A tryptophan on a loop of the target, a GNAT family N-acetyltransferase from Actinomycetes, is the landmark of this site. Side chains from several helices of a 69-residue minibinder gather around it, while the neighbouring target strands present aromatic and charged residues.

Target sequence: MAPGGRARILAGPRRRVAPAANGRSTDDKGDGVDAAQTWRLLHGTEPVGEITVTEQDWPWLSGPFSPRPRFADFAPLFARELALVEAMATDDSAAAAEAWETAYAPITSALRLEGPDGAVAGFLLHIEDGSAWFRWHD

Starting binder: QTNIEKPLEELKRLLKENEGDEEKVKEAIIAFFMSPALEPGKDPKIRNEAFEELKKYGITEEDAKRIFS

A model of the two together, with the target as the first chain:
Amino acid sequence: MAPGGRARILAGPRRRVAPAANGRSTDDKGDGVDAAQTWRLLHGTEPVGEITVTEQDWPWLSGPFSPRPRFADFAPLFARELALVEAMATDDSAAAAEAWETAYAPITSALRLEGPDGAVAGFLLHIEDGSAWFRWHD
Amino acid sequence: QTNIEKPLEELKRLLKENEGDEEKVKEAIIAFFMSPALEPGKDPKIRNEAFEELKKYGITEEDAKRIFS
Repeated sequence: MAPGGRARILAGPRRRVAPAANGRSTDDKGDGVDAAQTWRLLHGTEPVGEITVTEQDWPWLSGPFSPRPRFADFAPLFARELALVEAMATDDSAAAAEAWETAYAPITSALRLEGPDGAVAGFLLHIEDGSAWFRWHD
Repeated sequence: QTNIEKPLEELKRLLKENEGDEEKVKEAIIAFFMSPALEPGKDPKIRNEAFEELKKYGITEEDAKRIFS
């Protein structure tokens, strides 16, 4: 049963109307990064670091990560979750996925990610050696 | 095979099982594209295969991307 055309289930609230779409292109490139965007990583209201988005390969956004001093408290969490992601490359067991989820939960519990339109509902963020790559959803 | 193949097969299963249930379909799409197994810069073939599967249920690439924008 493919009702076809029933894309209605994905027409959630628009985060932003972009009427100023430059006439240049009517390009269907989507929301590419026309200028570097700054995303902020926060603990409560305290800045932990900033991500300057310089590349996009949907669903991924990536770029330099500029840590604030507070980031030192969270760096071990990012190192551990990323190591477990790497372990999952050769281990597709439920246990490996659960280990990663357990390691990642403190990151989403403690930190918020704010983009140009405010905080996002969920994110998967990796930080290593001055770089960040992430994706997010409402 | 590769670690992303399991999430892709799960997406296909959930889309079929939950056809017509908009909330569960949205959850399945999020689960796939938020999977830690989906690597940046990796073969776009898997991502494109997911989009082709979504098309079978009337969900365009633009519709899916709207969830993440």

Every structure and binding outcome here comes from computation, not experiment. Each variant makes one edit to the template, meaning the best design so far.

## Variant 1: F33→Q

The predicted verdict on F33→Q is detrimental. In the binder's second helix, F33 lies against the landmark tryptophan, target W58, and its backbone hydrogen-bonds to target R135. Glutamine keeps both interactions in a shifted pose, so the difference probably lies in packing quality: a polar amide is a poorer partner for tryptophan than an aromatic ring is. F33 stays.

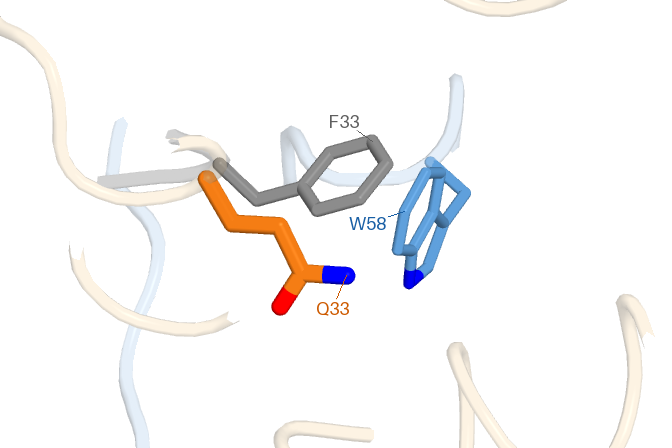
F33→Q beside target W58, with the old side chain gray, the new one orange and target residues blue. Only one of the repeated predictions is pictured each time, with dashes for its possible hydrogen bonds; only those that persist from model to model count as bonds in the text.

## Variant 2: P40→F

Predicted binding by the P40→F variant resembles the template's. The binder's loop proline rests on target W60 and W133, whereas phenylalanine meets target A89 instead, and binder L38 loses its backbone hydrogen bond to target R135. The larger ring seems merely to trade contacts, and the edit is set aside.

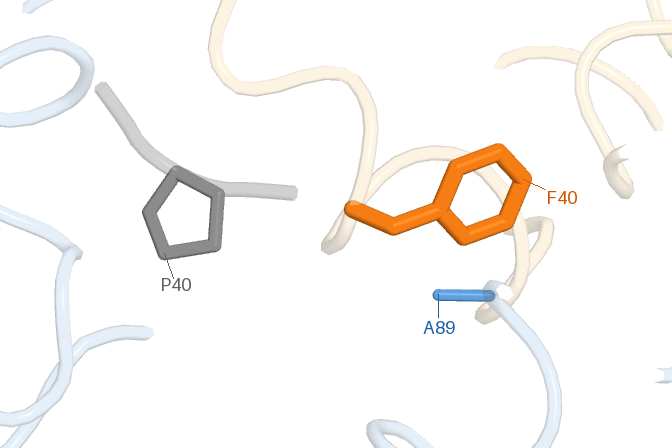
P40→F with target A89, the old binder laid onto the new pose.

## Variant 3: P36→L

The modelled affinity of P36→L is far lower than the template's. Binder P36, in the same loop, nestles against target M88 and W100. With leucine, the binder cannot be placed reliably, so there are no new contacts to read. Both residues are nonpolar, which suggests that proline's compact shape or its restraint on the backbone is what matters. P36 stays.

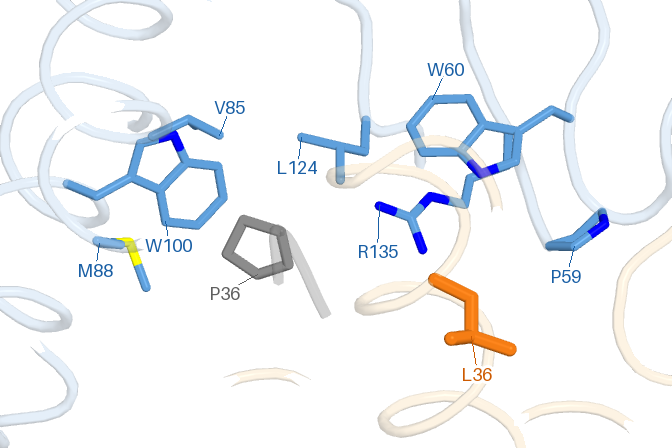
P36→L laid onto the earlier pose, among target residues including M88, W100, L124 and R135.

## Variant 4: D63→I

D63→I brings no predicted gain and no loss. In the binder's fourth helix, D63 touches target L10. Isoleucine might seem a better partner for leucine, but the pose shifts and it finds no lasting contact. The template is unchanged.

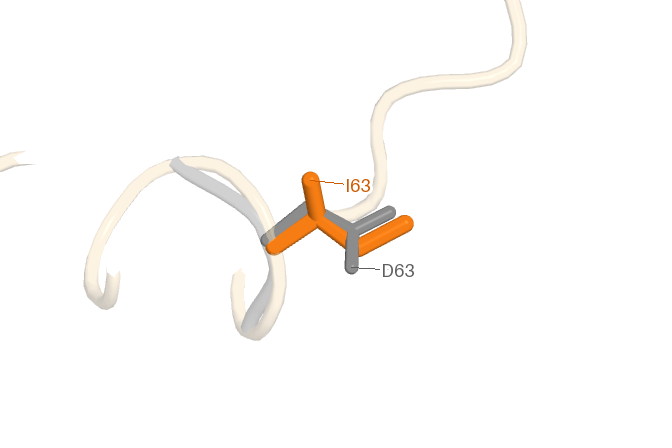
D63→I, the old binder laid onto the new pose, with no target residue near enough to draw.

## Variant 5: R66→K

The R66→K variant is expected to bind about as tightly as the template. Binder R66, also in the fourth helix, only grazes target L10, and lysine keeps the charge without engaging the target. Elsewhere, binder R47 loses its salt bridge to target D57 at no evident cost, which the contacts do not explain. R66 is retained.

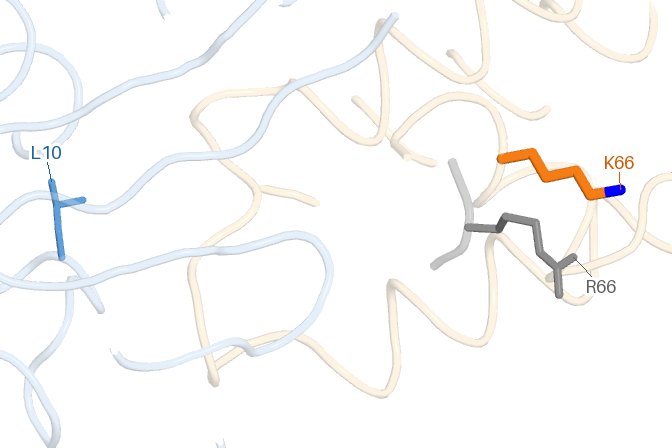
R66→K near target L10.

## Variant 6: I59→V

The computed effect of I59→V is inconsequential. Neither side chain at this binder loop position holds a contact with the target, so trimming a carbon plausibly matters little, although the pose moves. The template keeps isoleucine.

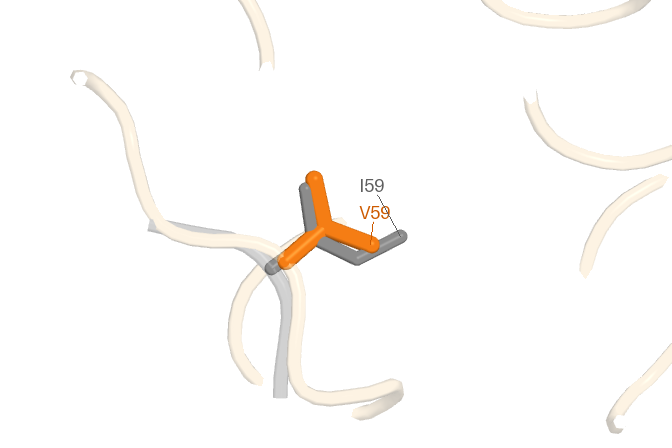
I59→V, the old binder laid onto the new pose, with no target residue in drawing range.

## Variant 7: K65→M

Modelled binding by K65→M is on a par with the template's. From the binder's fourth helix, both residues lean on target W58. Lysine has a long hydrocarbon stem beneath its charge, and methionine probably supplies much the same surface. The edit is not adopted.

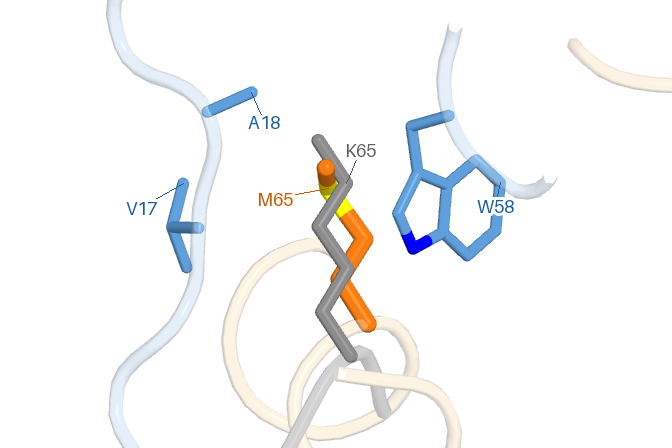
K65→M with target V17, A18 and W58.

## Variant 8: N3→Y

The predicted affinity of N3→Y appears about the same as the template's. Binder N3, in the first helix, touches target A89, and tyrosine reaches target M88 as well. A wider contact need not be a better one, and N3 stays.

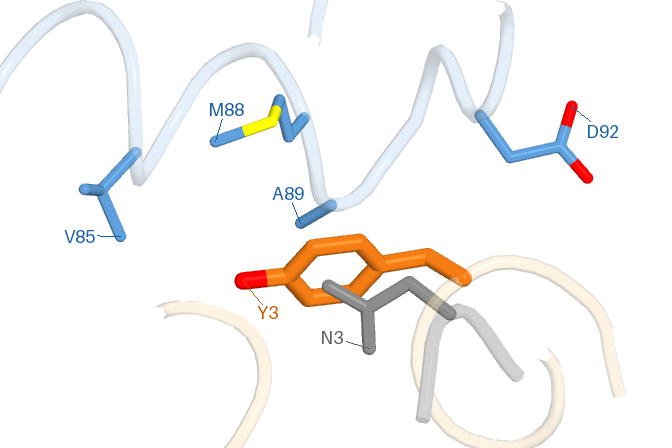
N3→Y with target V85, M88, A89 and D92.

## Variant 9: D63→A

D63→A neither helps nor harms predicted binding. Like isoleucine before it, alanine gives up the contact with target L10. Since replacements of such different size are tolerated, that contact probably contributes little. The template stands.

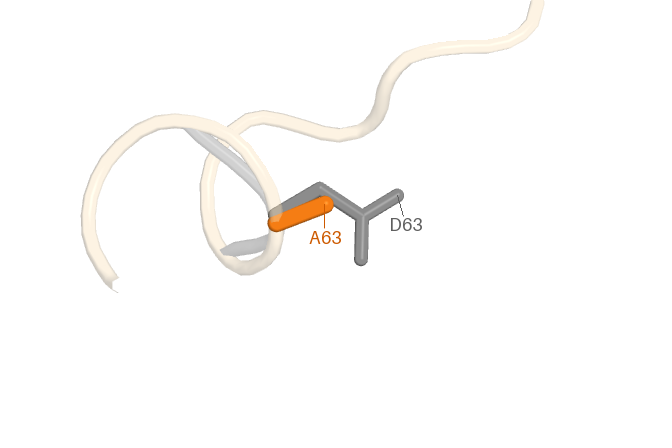
D63→A, the old binder laid onto the new pose, with no target residue close enough to show.

## Variant 10: E19→R

The E19→R variant is computed to hold the target about as well as the template does. Binder E19, in a loop, brushes target M1 and A2, while arginine settles on no partner. Reversing a charge seems to count for little on this fringe, and E19 remains.

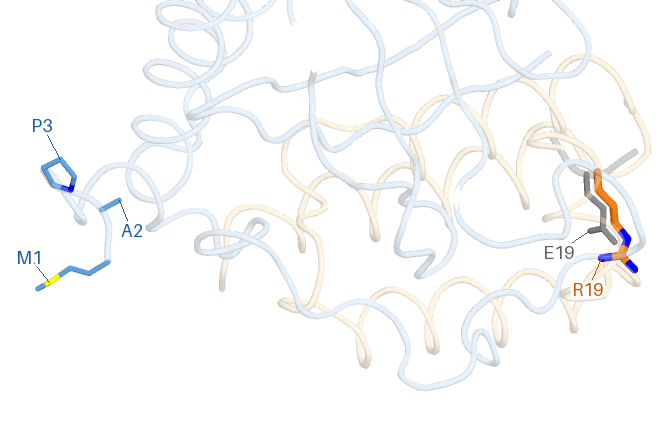
E19→R near target M1, A2 and P3.

## Variant 11: P40→K

For P40→K, the predicted verdict is beneficial. Lysine preserves proline's packing against target W60 and W133, extends it to S62, and forms a salt bridge with target E55. Its stem can lie along the rings while its charged tip reaches the acid. That combination probably explains why it helps where phenylalanine, which leaves this patch, does not. This variant becomes the template.

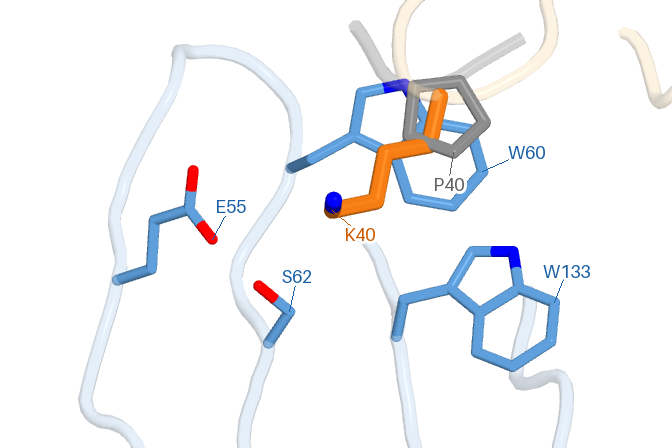
P40→K with target E55, W60, S62 and W133.

## Variant 12: M34→E

Predicted binding by M34→E trails far behind the new template's. Binder M34, in the second helix, fits among target strand residues F123, L124, R135, W136 and H137. The glutamate variant yields no trustworthy pose. A likely reason is the cost of stripping water from a charge in this largely nonpolar setting, even with target R135 nearby. M34 stays.

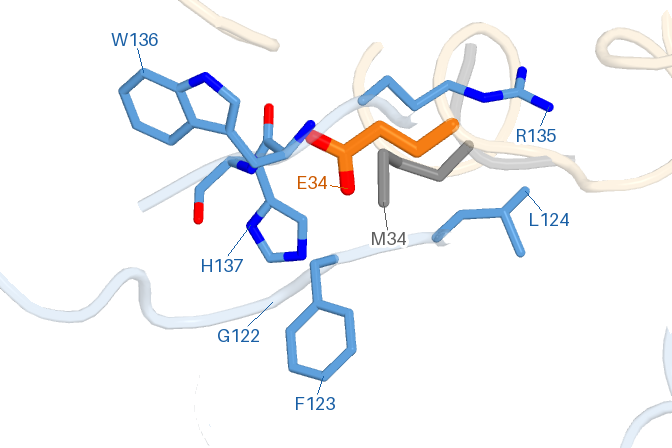
M34→E laid onto the earlier pose, with target G122, F123, L124, R135, W136 and H137.

## Variant 13: F68→M

The modelled affinity of F68→M is higher than the template's. In the binder's fourth helix, methionine keeps phenylalanine's contacts with target W58 and H137 and adds a backbone-to-backbone hydrogen bond with target D138. As the pose shifts, binder E22 meets target I9 and binder I67 meets target L10, while binder R47 stops packing against target W58.

The new hydrogen bond does not involve the side chain, so the benefit may be indirect, with flexible methionine letting the helix settle differently. The edit joins P40→K in the template.

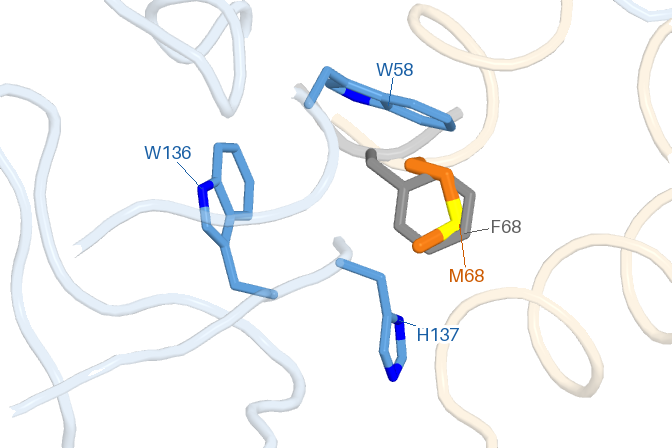
F68→M with target W58, W136 and H137, the old binder laid onto the new pose.

## Variant 14: M34→L

M34→L is one to drop, as it is predicted to bind worse. Leucine still touches target R135, W136 and H137 but loses methionine's contacts with F123 and L124, and binder I67 parts from target L10. Taken with the glutamate result, this suggests that the position needs both nonpolar character and the reach of an unbranched chain.

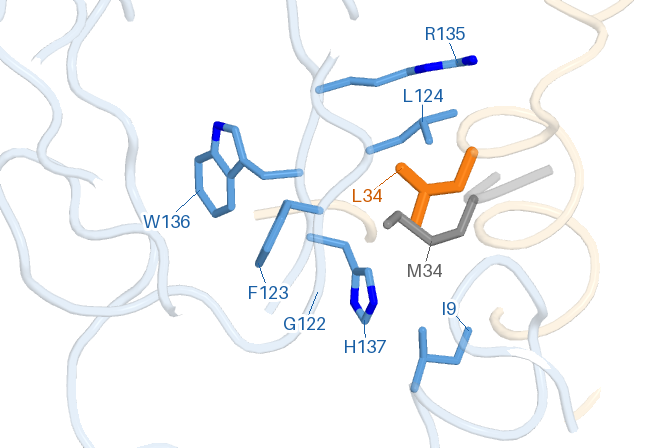
M34→L among target residues including F123, L124, R135, W136 and H137.

## Variant 15: K26→M

The K26→M variant is expected to bind about as tightly as the template. Binder K26, in the second helix, sits near the similarly charged target R15. Methionine removes that pairing and rests against target L10. Both changes look favorable, so the contacts leave the flat outcome unexplained. K26 stays.

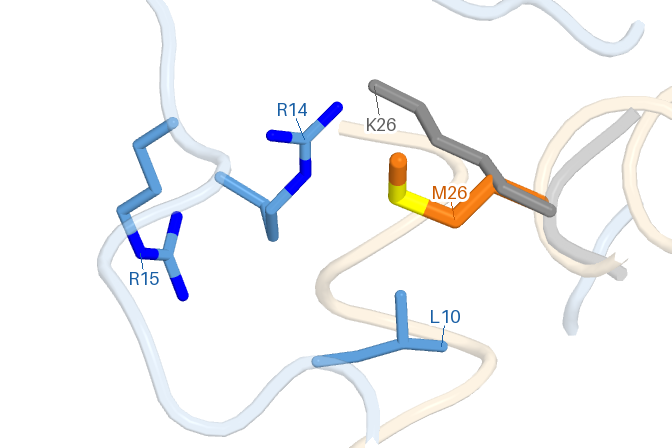
K26→M with target L10, R14 and R15.

## Variant 16: P44→R

The computed effect of P44→R is strongly beneficial. In the binder's third helix, P44 has no stable target partner, whereas arginine forms a salt bridge with target D57. The pose also shifts, bringing binder N3 against target A89 and binder F33 against target P59, and letting binder D43 hydrogen-bond to target W60. The large gain may reflect both the charge pair and the adjustment allowed by removing a proline. The edit is carried forward.

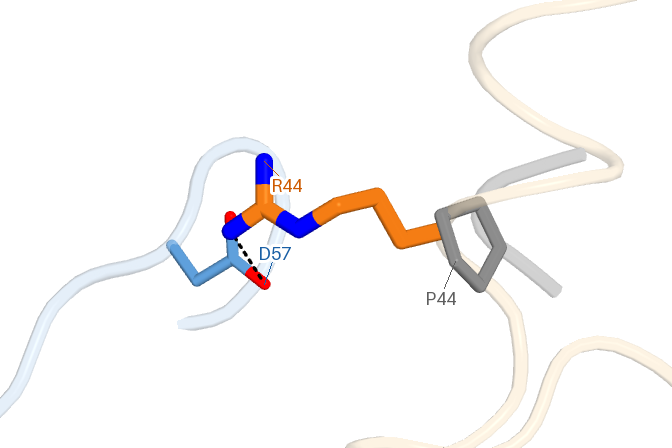
P44→R with target D57.

## The final design

The best design overall is P40→K/P44→R/F68→M. It has a confidently modelled interface and is predicted to bind far better than the starting binder.

Final binder: QTNIEKPLEELKRLLKENEGDEEKVKEAIIAFFMSPALEKGKDRKIRNEAFEELKKYGITEEDAKRIMS

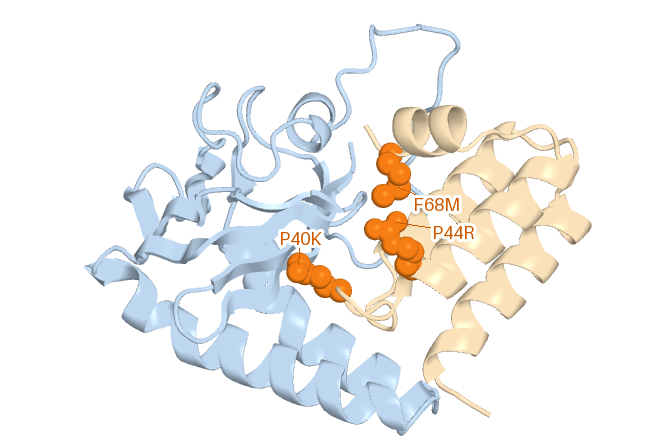
The final complex, with the target pale blue, the binder pale orange and the side chains of P40→K/P44→R/F68→M as orange spheres.

## What this target wants

The predictions favor a closely fitted nonpolar core: an aromatic ring at binder position 33 against target W58, methionine at 34 reaching target F123 and L124, and proline at 36 against target M88 and W100. Beside this core, they prefer methionine to phenylalanine at binder position 68.

They also favor long, positive side chains facing the target's acids, with lysine at binder position 40 for target E55 and arginine at 44 for target D57. The edits tried at binder positions 3, 19, 26, 59, 63, 65 and 66 make little predicted difference. The changes to avoid lie in the core: a polar amide at 33, an acid or a shorter, branched chain at 34, and leucine in place of proline at 36.